User: The target is the co-chaperone DjlA N-terminal domain-containing protein from Myxococcota: MHEQDKAILQSLVSVAWADGAFEQREREMLEALIESFGASEEDAVEIRTYADKERTLEDIPLTELSADDRRLLIQHAVVLSWVDGVQHEKEIQFLERLREQLNIPEDEAKSLIEVANHRAKNLLKLLEEEAAKE

The starting nanobody, numbered sequentially like the target, is: QVQLVESGGGLVQPGGSLRLSCVDSRSVSPLIDRNWYRQAPGKERELVAALLVFGITNYADSVKGRFTISRDNAKNTVYLQMRDLKPEDTAVYYCNLEGYFPDEPPPWGQGTQVTVSS

The two are predicted to dock like this:
Amino acid sequence: MHEQDKAILQSLVSVAWADGAFEQREREMLEALIESFGASEEDAVEIRTYADKERTLEDIPLTELSADDRRLLIQHAVVLSWVDGVQHEKEIQFLERLREQLNIPEDEAKSLIEVANHRAKNLLKLLEEEAAKE
Amino acid sequence: QVQLVESGGGLVQPGGSLRLSCVDSRSVSPLIDRNWYRQAPGKERELVAALLVFGITNYADSVKGRFTISRDNAKNTVYLQMRDLKPEDTAVYYCNLEGYFPDEPPPWGQGTQVTVSS
Repeated sequence: MHEQDKAILQSLVSVAWADGAFEQREREMLEALIESFGASEEDAVEIRTYADKERTLEDIPLTELSADDRRLLIQHAVVLSWVDGVQHEKEIQFLERLREQLNIPEDEAKSLIEVANHRAKNLLKLLEEEAAKE
Repeated sequence: QVQLVESGGGLVQPGGSLRLSCVDSRSVSPLIDRNWYRQAPGKERELVAALLVFGITNYADSVKGRFTISRDNAKNTVYLQMRDLKPEDTAVYYCNLEGYFPDEPPPWGQGTQVTVSS
């Protein structure tokens, strides 16, 4: 796994911790993502160990993230903010803090977030269906 | 830039199975969603399956339980496994990528034809 891919995963972990608790659901989502990146066992252990420690937005390795990575990161942070089925005002305020941290212009971030909110509604429908079958 | 090539379509009897493949010309971030769409004659292109962040999948109601989307990052390939095929599944199937692209979104490929008939 490339160092840039590790930085992306570590940033997602930090966002998940900073937006709320890093619980079993977030852990399972992280495992699926590690598999999707095709991580070696060593890299997977490194990412899991990173996730075992409480993280904040200041833990995001900004110098390792390209401008495109930052935009993808904010879109996925939007998806994570819907993971419990509702986007609360605290998640909206958190996304504004994340936008500032990532140095993304307000008008561009608004567009990215609107697109991501549409996708999150599809994920919410899917997650509710999977939970009902378990 | 990004070139998407669909394959694996064909003629199959009702109840049959096919596996479609989509290869992109370069490795793209796993954080970009991978979708399968289809377009039947005289109809609009519709979303069939999506592979989203964290490996979460989304399916059209008409294909749930019959179709499975998956990926192999090492081969830059996304798959659509189709089972229990029905005549209404007859369409051209397209893959695409969805997410942030700084310049332009990837163009649609030529697609792969799936025909289900007795």

Reply: Every structure and change in binding described here comes from a computer model's assessment of predicted interfaces, not from measurement.

User: In the binder's CDR2, G55 only grazes target A32. What does G55N do?

Reply: It is predicted to stabilize the complex, and this variant becomes the current lead. N55 hydrogen-bonds to E35 and S36 on a target helix. Binder L31 loses contact with target I8, and binder K64 comes near the like-charged target K133, but giving those polar helix residues an amide partner probably outweighs these costs.

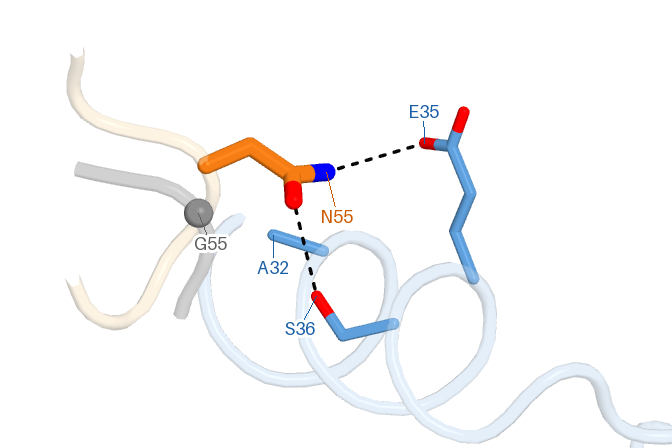
G55N is shown with the old residue in gray, the new one in orange, and target A32, E35 and S36 in blue. Only one of the repeated predictions is pictured each time, with dashes for its possible hydrogen bonds; only those that persist from model to model count as bonds in the text.

User: P30 in CDR1 rests against target S36 and F37. How does P30W fare?

Reply: It scores far below the current lead. No reliable binding arrangement emerges, so there are no new contacts to interpret. The indole may be too bulky here, and the loop may also miss proline's rigidity.

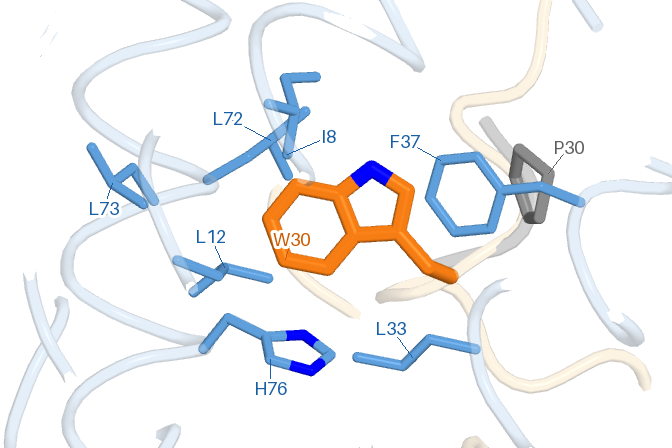
P30W is shown with target residues including L12, L33, F37 and H76.

User: What about Y100F in CDR3, where the tyrosine lies against target D68, R71 and L72?

Reply: The mutation is predicted to be harmful, so Y100 stays. F100 keeps target R71 and L72 and adds Q75 and L112, but leaves D68, while binder V53 loses target H76. The hydroxyl may suit this partly charged patch better than a bare ring does.

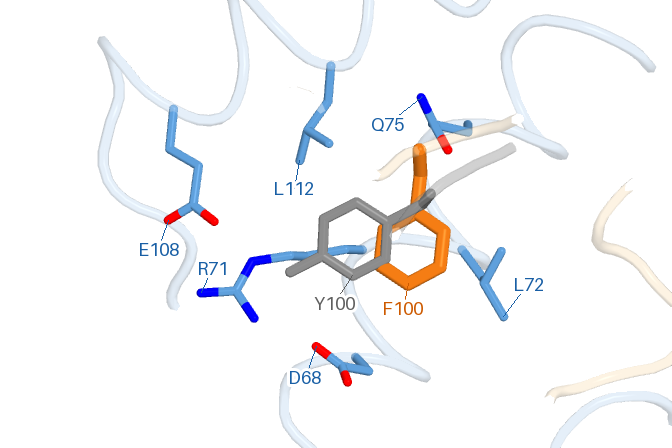
Y100F appears beside target residues including D68, R71, L72, Q75 and L112.

User: Back at binder P30, next to target S36 and F37, what happens with P30F?

Reply: It is predicted to destabilize the complex severely. The model cannot place this binder with any certainty. As with tryptophan, a large aromatic group seems a poor substitute for a compact ring that restrains the backbone.

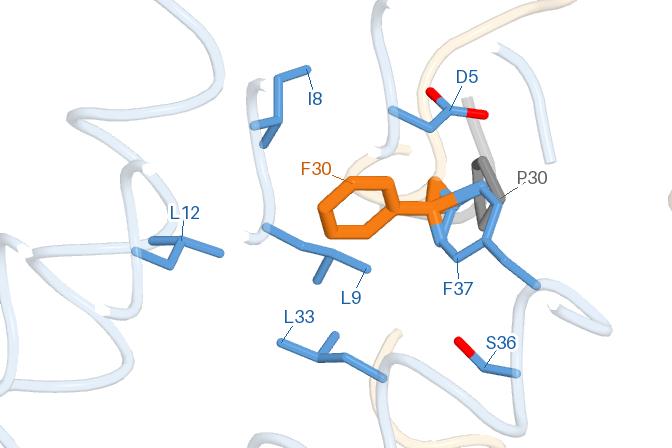
P30F is drawn with target residues including I8, L33, S36 and F37.

User: Binder N55 hydrogen-bonds to target E35 and S36. How does N55F compare?

Reply: This variant scores far below the current lead, which keeps N55. Its position on the target is uncertain. A phenyl ring cannot make the amide's hydrogen bonds, and it may also crowd the helix.

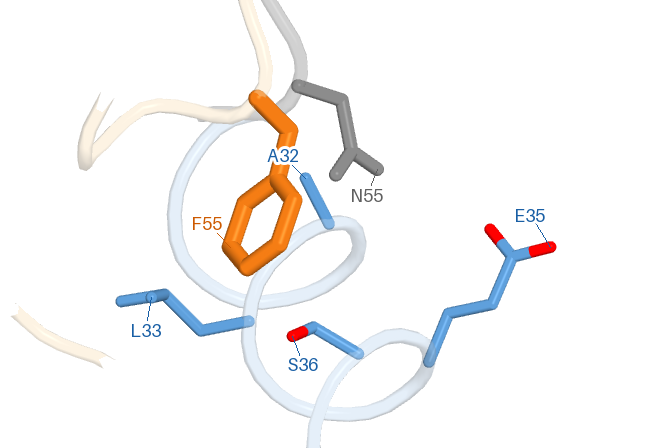
N55F is shown near target A32, L33, E35 and S36.

User: L31 in CDR1 touches target L12, F37 and H76, and has backbone hydrogen bonds to H76 and R119. What does L31E do?

Reply: It is predicted to be very harmful. No dependable bound structure results. The likely problem is placing a carboxylate among largely nonpolar side chains, where it would shed water with little compensation.

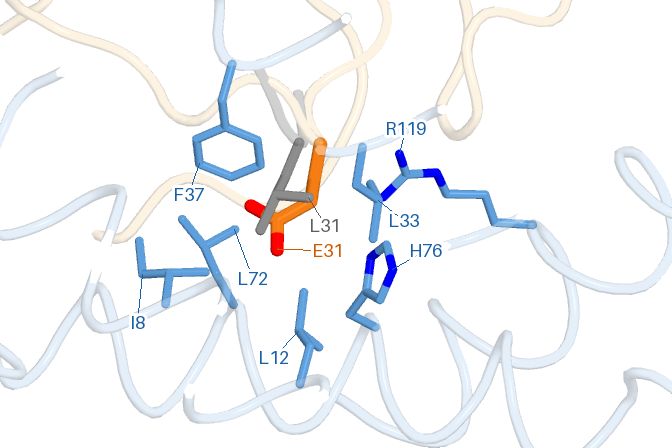
L31E sits among target residues including L12, F37, H76 and R119.

User: I56 in CDR2 lies along target L123, L126 and L127. What about I56F?

Reply: The variant scores below the current lead. F56 still reaches target L123 and L127 but loses L126. Branched isoleucine probably fits between these leucines better than a flat ring does.

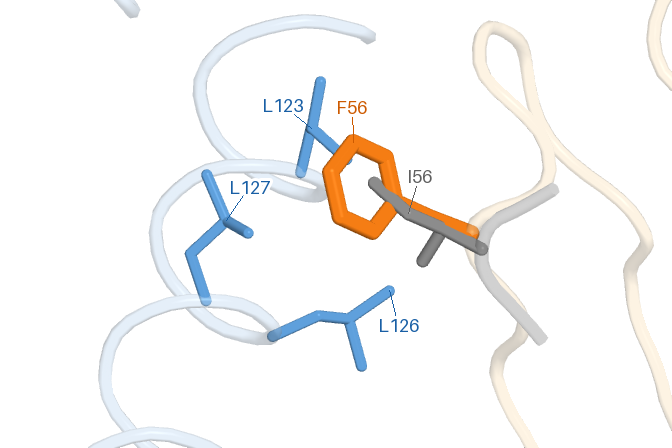
I56F is shown against target L123, L126 and L127.

User: How does P30A turn out, given that the binder's proline contacts target S36 and F37?

Reply: It is predicted to destabilize the complex, though less than the aromatic replacements. A30 keeps the same neighbors, but binder L52 loses target L123 and binder V53 loses target H76. Since even a small residue does worse, proline probably contributes loop shape as well as a compact fit.

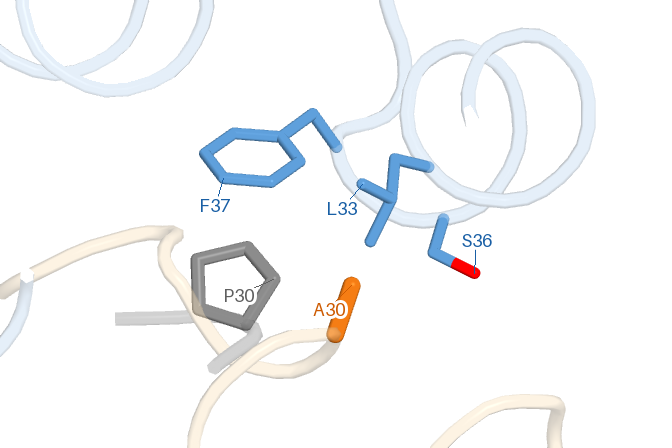
P30A appears next to target L33, S36 and F37.

User: And L31H, replacing the binder leucine that nestles against target L12, F37 and H76?

Reply: That scores far below the current lead. The predicted placement is too uncertain to yield contacts. Histidine is flatter and more polar than leucine, and either property could disturb this hydrophobic site.

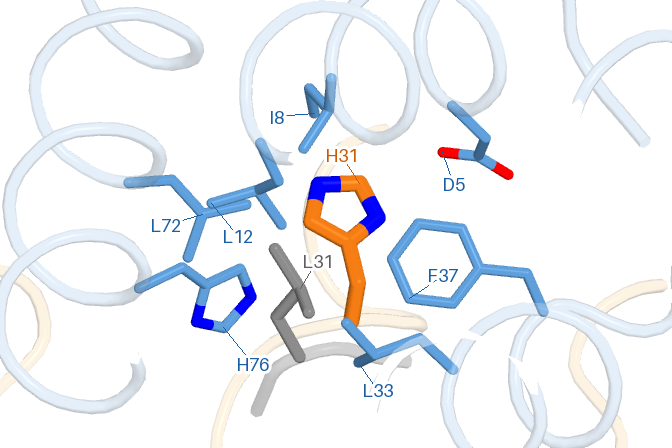
L31H is drawn with target residues including L12, L33, F37 and H76.

User: What does L31Y do at that same site, by target L12, F37 and H76?

Reply: It is predicted to be strongly harmful, and L31 is retained. Again the model finds no convincing way to seat the binder. Tyrosine's long, rigid side chain may not fit the space that leucine fills.

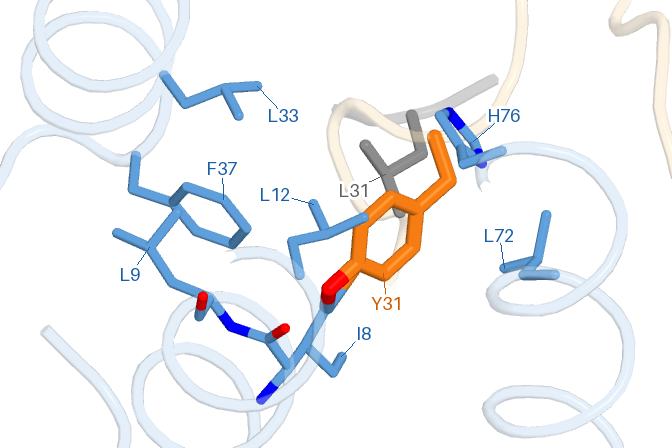
L31Y is shown among target residues including I8, L12, F37 and H76.

User: The neighboring CDR1 residue, I32, touches target L72. What about I32L?

Reply: This variant scores below the current lead. L32 also touches target L72, so the contacts do not explain the drop. Isoleucine's branching close to the backbone might hold the loop in a more suitable shape.

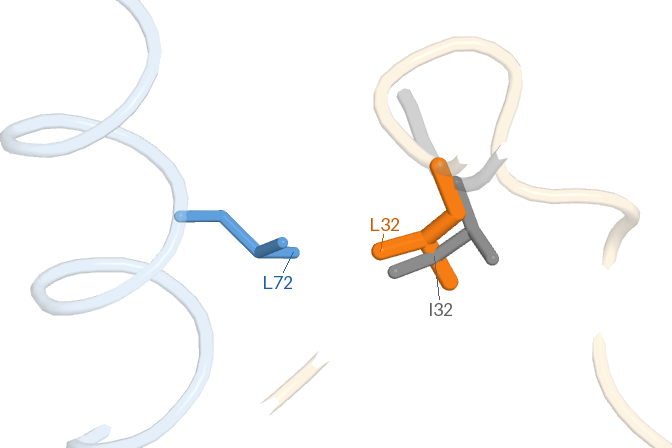
I32L is shown beside target L72.

User: V53 in CDR2 leans on target H76. How does V53T fare?

Reply: It is predicted to be helpful, and the current lead now carries G55N and V53T. T53 stays against target H76, forms a hydrogen bond to it and also touches L123. Nearby, binder L31 gains target L33, and binder F54 gains target H76 and V79. Threonine has nearly valine's shape, so it probably preserves the fit while offering the histidine a hydroxyl.

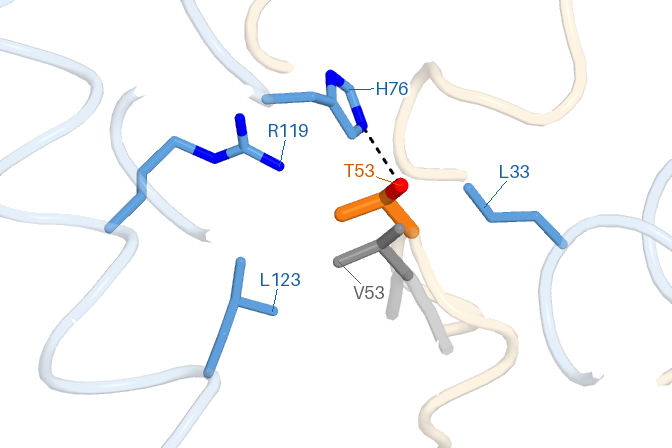
V53T appears with target L33, H76, R119 and L123.

User: N58 in CDR2 contacts target L126. What does N58D change?

Reply: The mutation is predicted to be harmless but brings no clear gain, so it is not carried forward. D58 still contacts target L126, suggesting that this spot accepts either an amide or an acid of similar size.

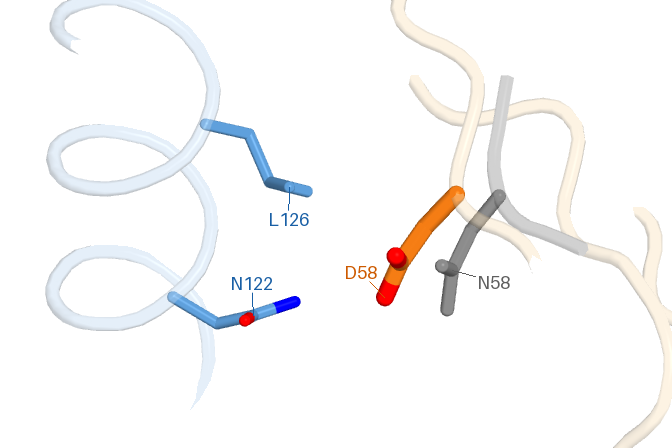
N58D is drawn near target N122 and L126.

User: In the current lead, binder L31 touches target L33, F37, L72 and H76. What about L31F?

Reply: It is predicted to destabilize the complex greatly. F31 keeps those neighbors, adds target I8 and L12, and makes a backbone hydrogen bond to target R119. The binder's own R71 gains a hydrogen bond to target S36, while binder T53 no longer sits snugly against target H76. The ring may wedge the interface out of its preferred fit, so added contacts need not mean stronger predicted binding.

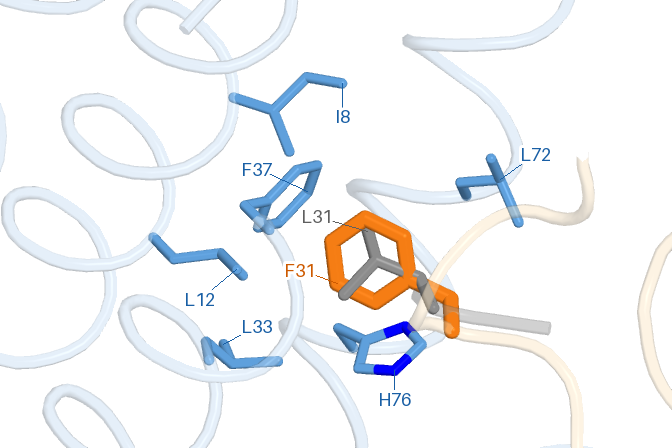
L31F is shown with target I8, L12, L33, F37, L72 and H76.

User: D103 in CDR3 has no consistent contact with the target. What does D103E do?

Reply: It scores about level with the current lead, so D103 remains. E103 finds no lasting partner either, which probably explains why lengthening the side chain while keeping its charge matters little.

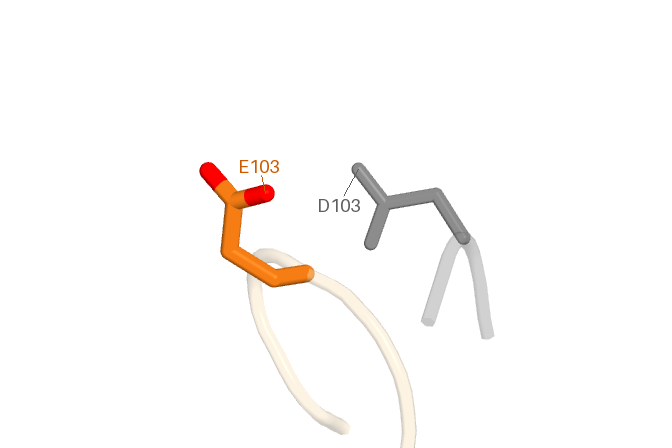
D103E is shown with the old binder laid onto the new pose and no target residue near enough to draw.

User: With T53 present and binder L31 against target L33, F37, L72 and H76, how does L31Y fare?

Reply: Once more it scores far below the current lead. This time its contacts can be read: Y31 keeps leucine's neighbors, reaches target I8 and L12, and has a backbone hydrogen bond to target R119. These gains do not account for the result. Together with phenylalanine, it suggests that the site favors leucine's size and shape, and that hydrophobicity alone is insufficient.

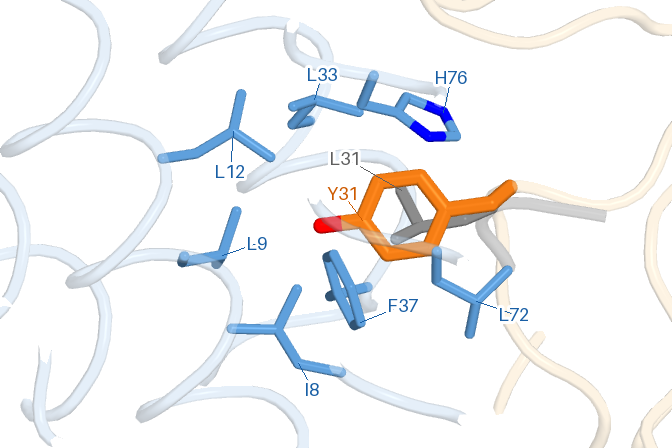
L31Y appears among target residues including I8, L12, L33, F37 and L72.

User: F54 in CDR2 spans target M29, L33, H76 and V79. What happens with F54L?

Reply: The mutation is predicted to be harmful, and F54 stays. L54 keeps target M29 and L33 and picks up A32, but loses H76 and V79. Binder L31 also loses target L33. The aromatic ring seems to bridge two helical stretches that the smaller leucine cannot reach at once.

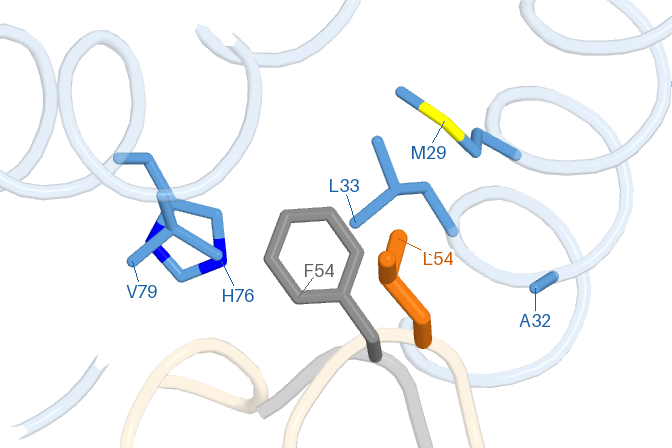
F54L is drawn with target M29, A32, L33, H76 and V79.

User: G99 in CDR3 makes no persistent target contact. What about G99F?

Reply: This variant scores above the current lead and replaces it. F99 and its binder neighbor Y100 both gain backbone hydrogen bonds to target Q75. Y100 also gains target V115, and binder F54 reaches target L127. The new ring has no steady packing partner on the target, so the benefit is probably indirect: replacing flexible glycine may settle CDR3 into a shape that presents its backbone to Q75.

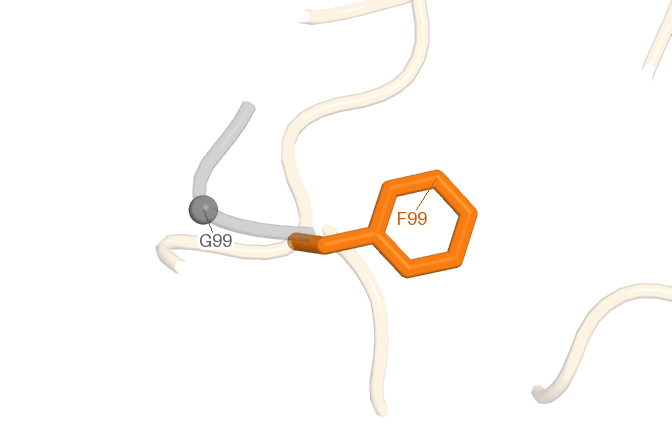
G99F is shown with no target residue close enough to be drawn.

User: Which design comes out best overall?

Reply: The nanobody carrying G55N, V53T and G99F scores far above the starting design, and its interface is predicted with confidence. Its sequence is: QVQLVESGGGLVQPGGSLRLSCVDSRSVSPLIDRNWYRQAPGKERELVAALLTFNITNYADSVKGRFTISRDNAKNTVYLQMRDLKPEDTAVYYCNLEFYFPDEPPPWGQGTQVTVSS

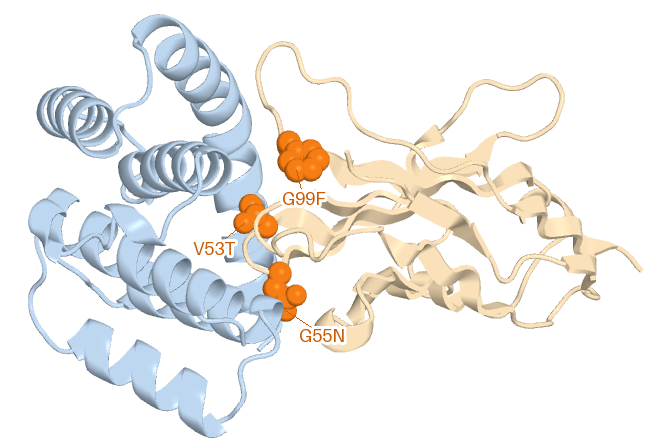
The whole final complex is shown with the target in pale blue, the binder in pale orange, and the side chains that differ from the start as orange spheres.

User: What does this target want from a binder?

Reply: The predictions favor closely fitted nonpolar side chains across its helices. In CDR1, that means proline at 30 against target S36 and F37, leucine at 31 among target L33, F37, L72 and H76, and isoleucine at 32 on target L72. In CDR2, it means phenylalanine at 54, reaching from target M29 to V79, and isoleucine at 56 along target L123, L126 and L127.

Small polar side chains are favored where they meet polar partners: threonine at binder 53 for target H76, and asparagine at 55 beside target S36, although the final model shows N55 only touching that serine. Binder D33 forms a salt bridge with target R119, but no variant tests its importance. In CDR3, phenylalanine is favored over glycine at 99, with the loop backbone bonding to target Q75. Tyrosine is favored over phenylalanine at 100, a comparison made only with G99 present.

Conservative changes at binder 58 and 103 make little predicted difference. The predictions argue against replacing P30, especially with a large ring, against charged or aromatic residues at 31, against phenylalanine at 55 or 56, and against leucine at 32 or 54.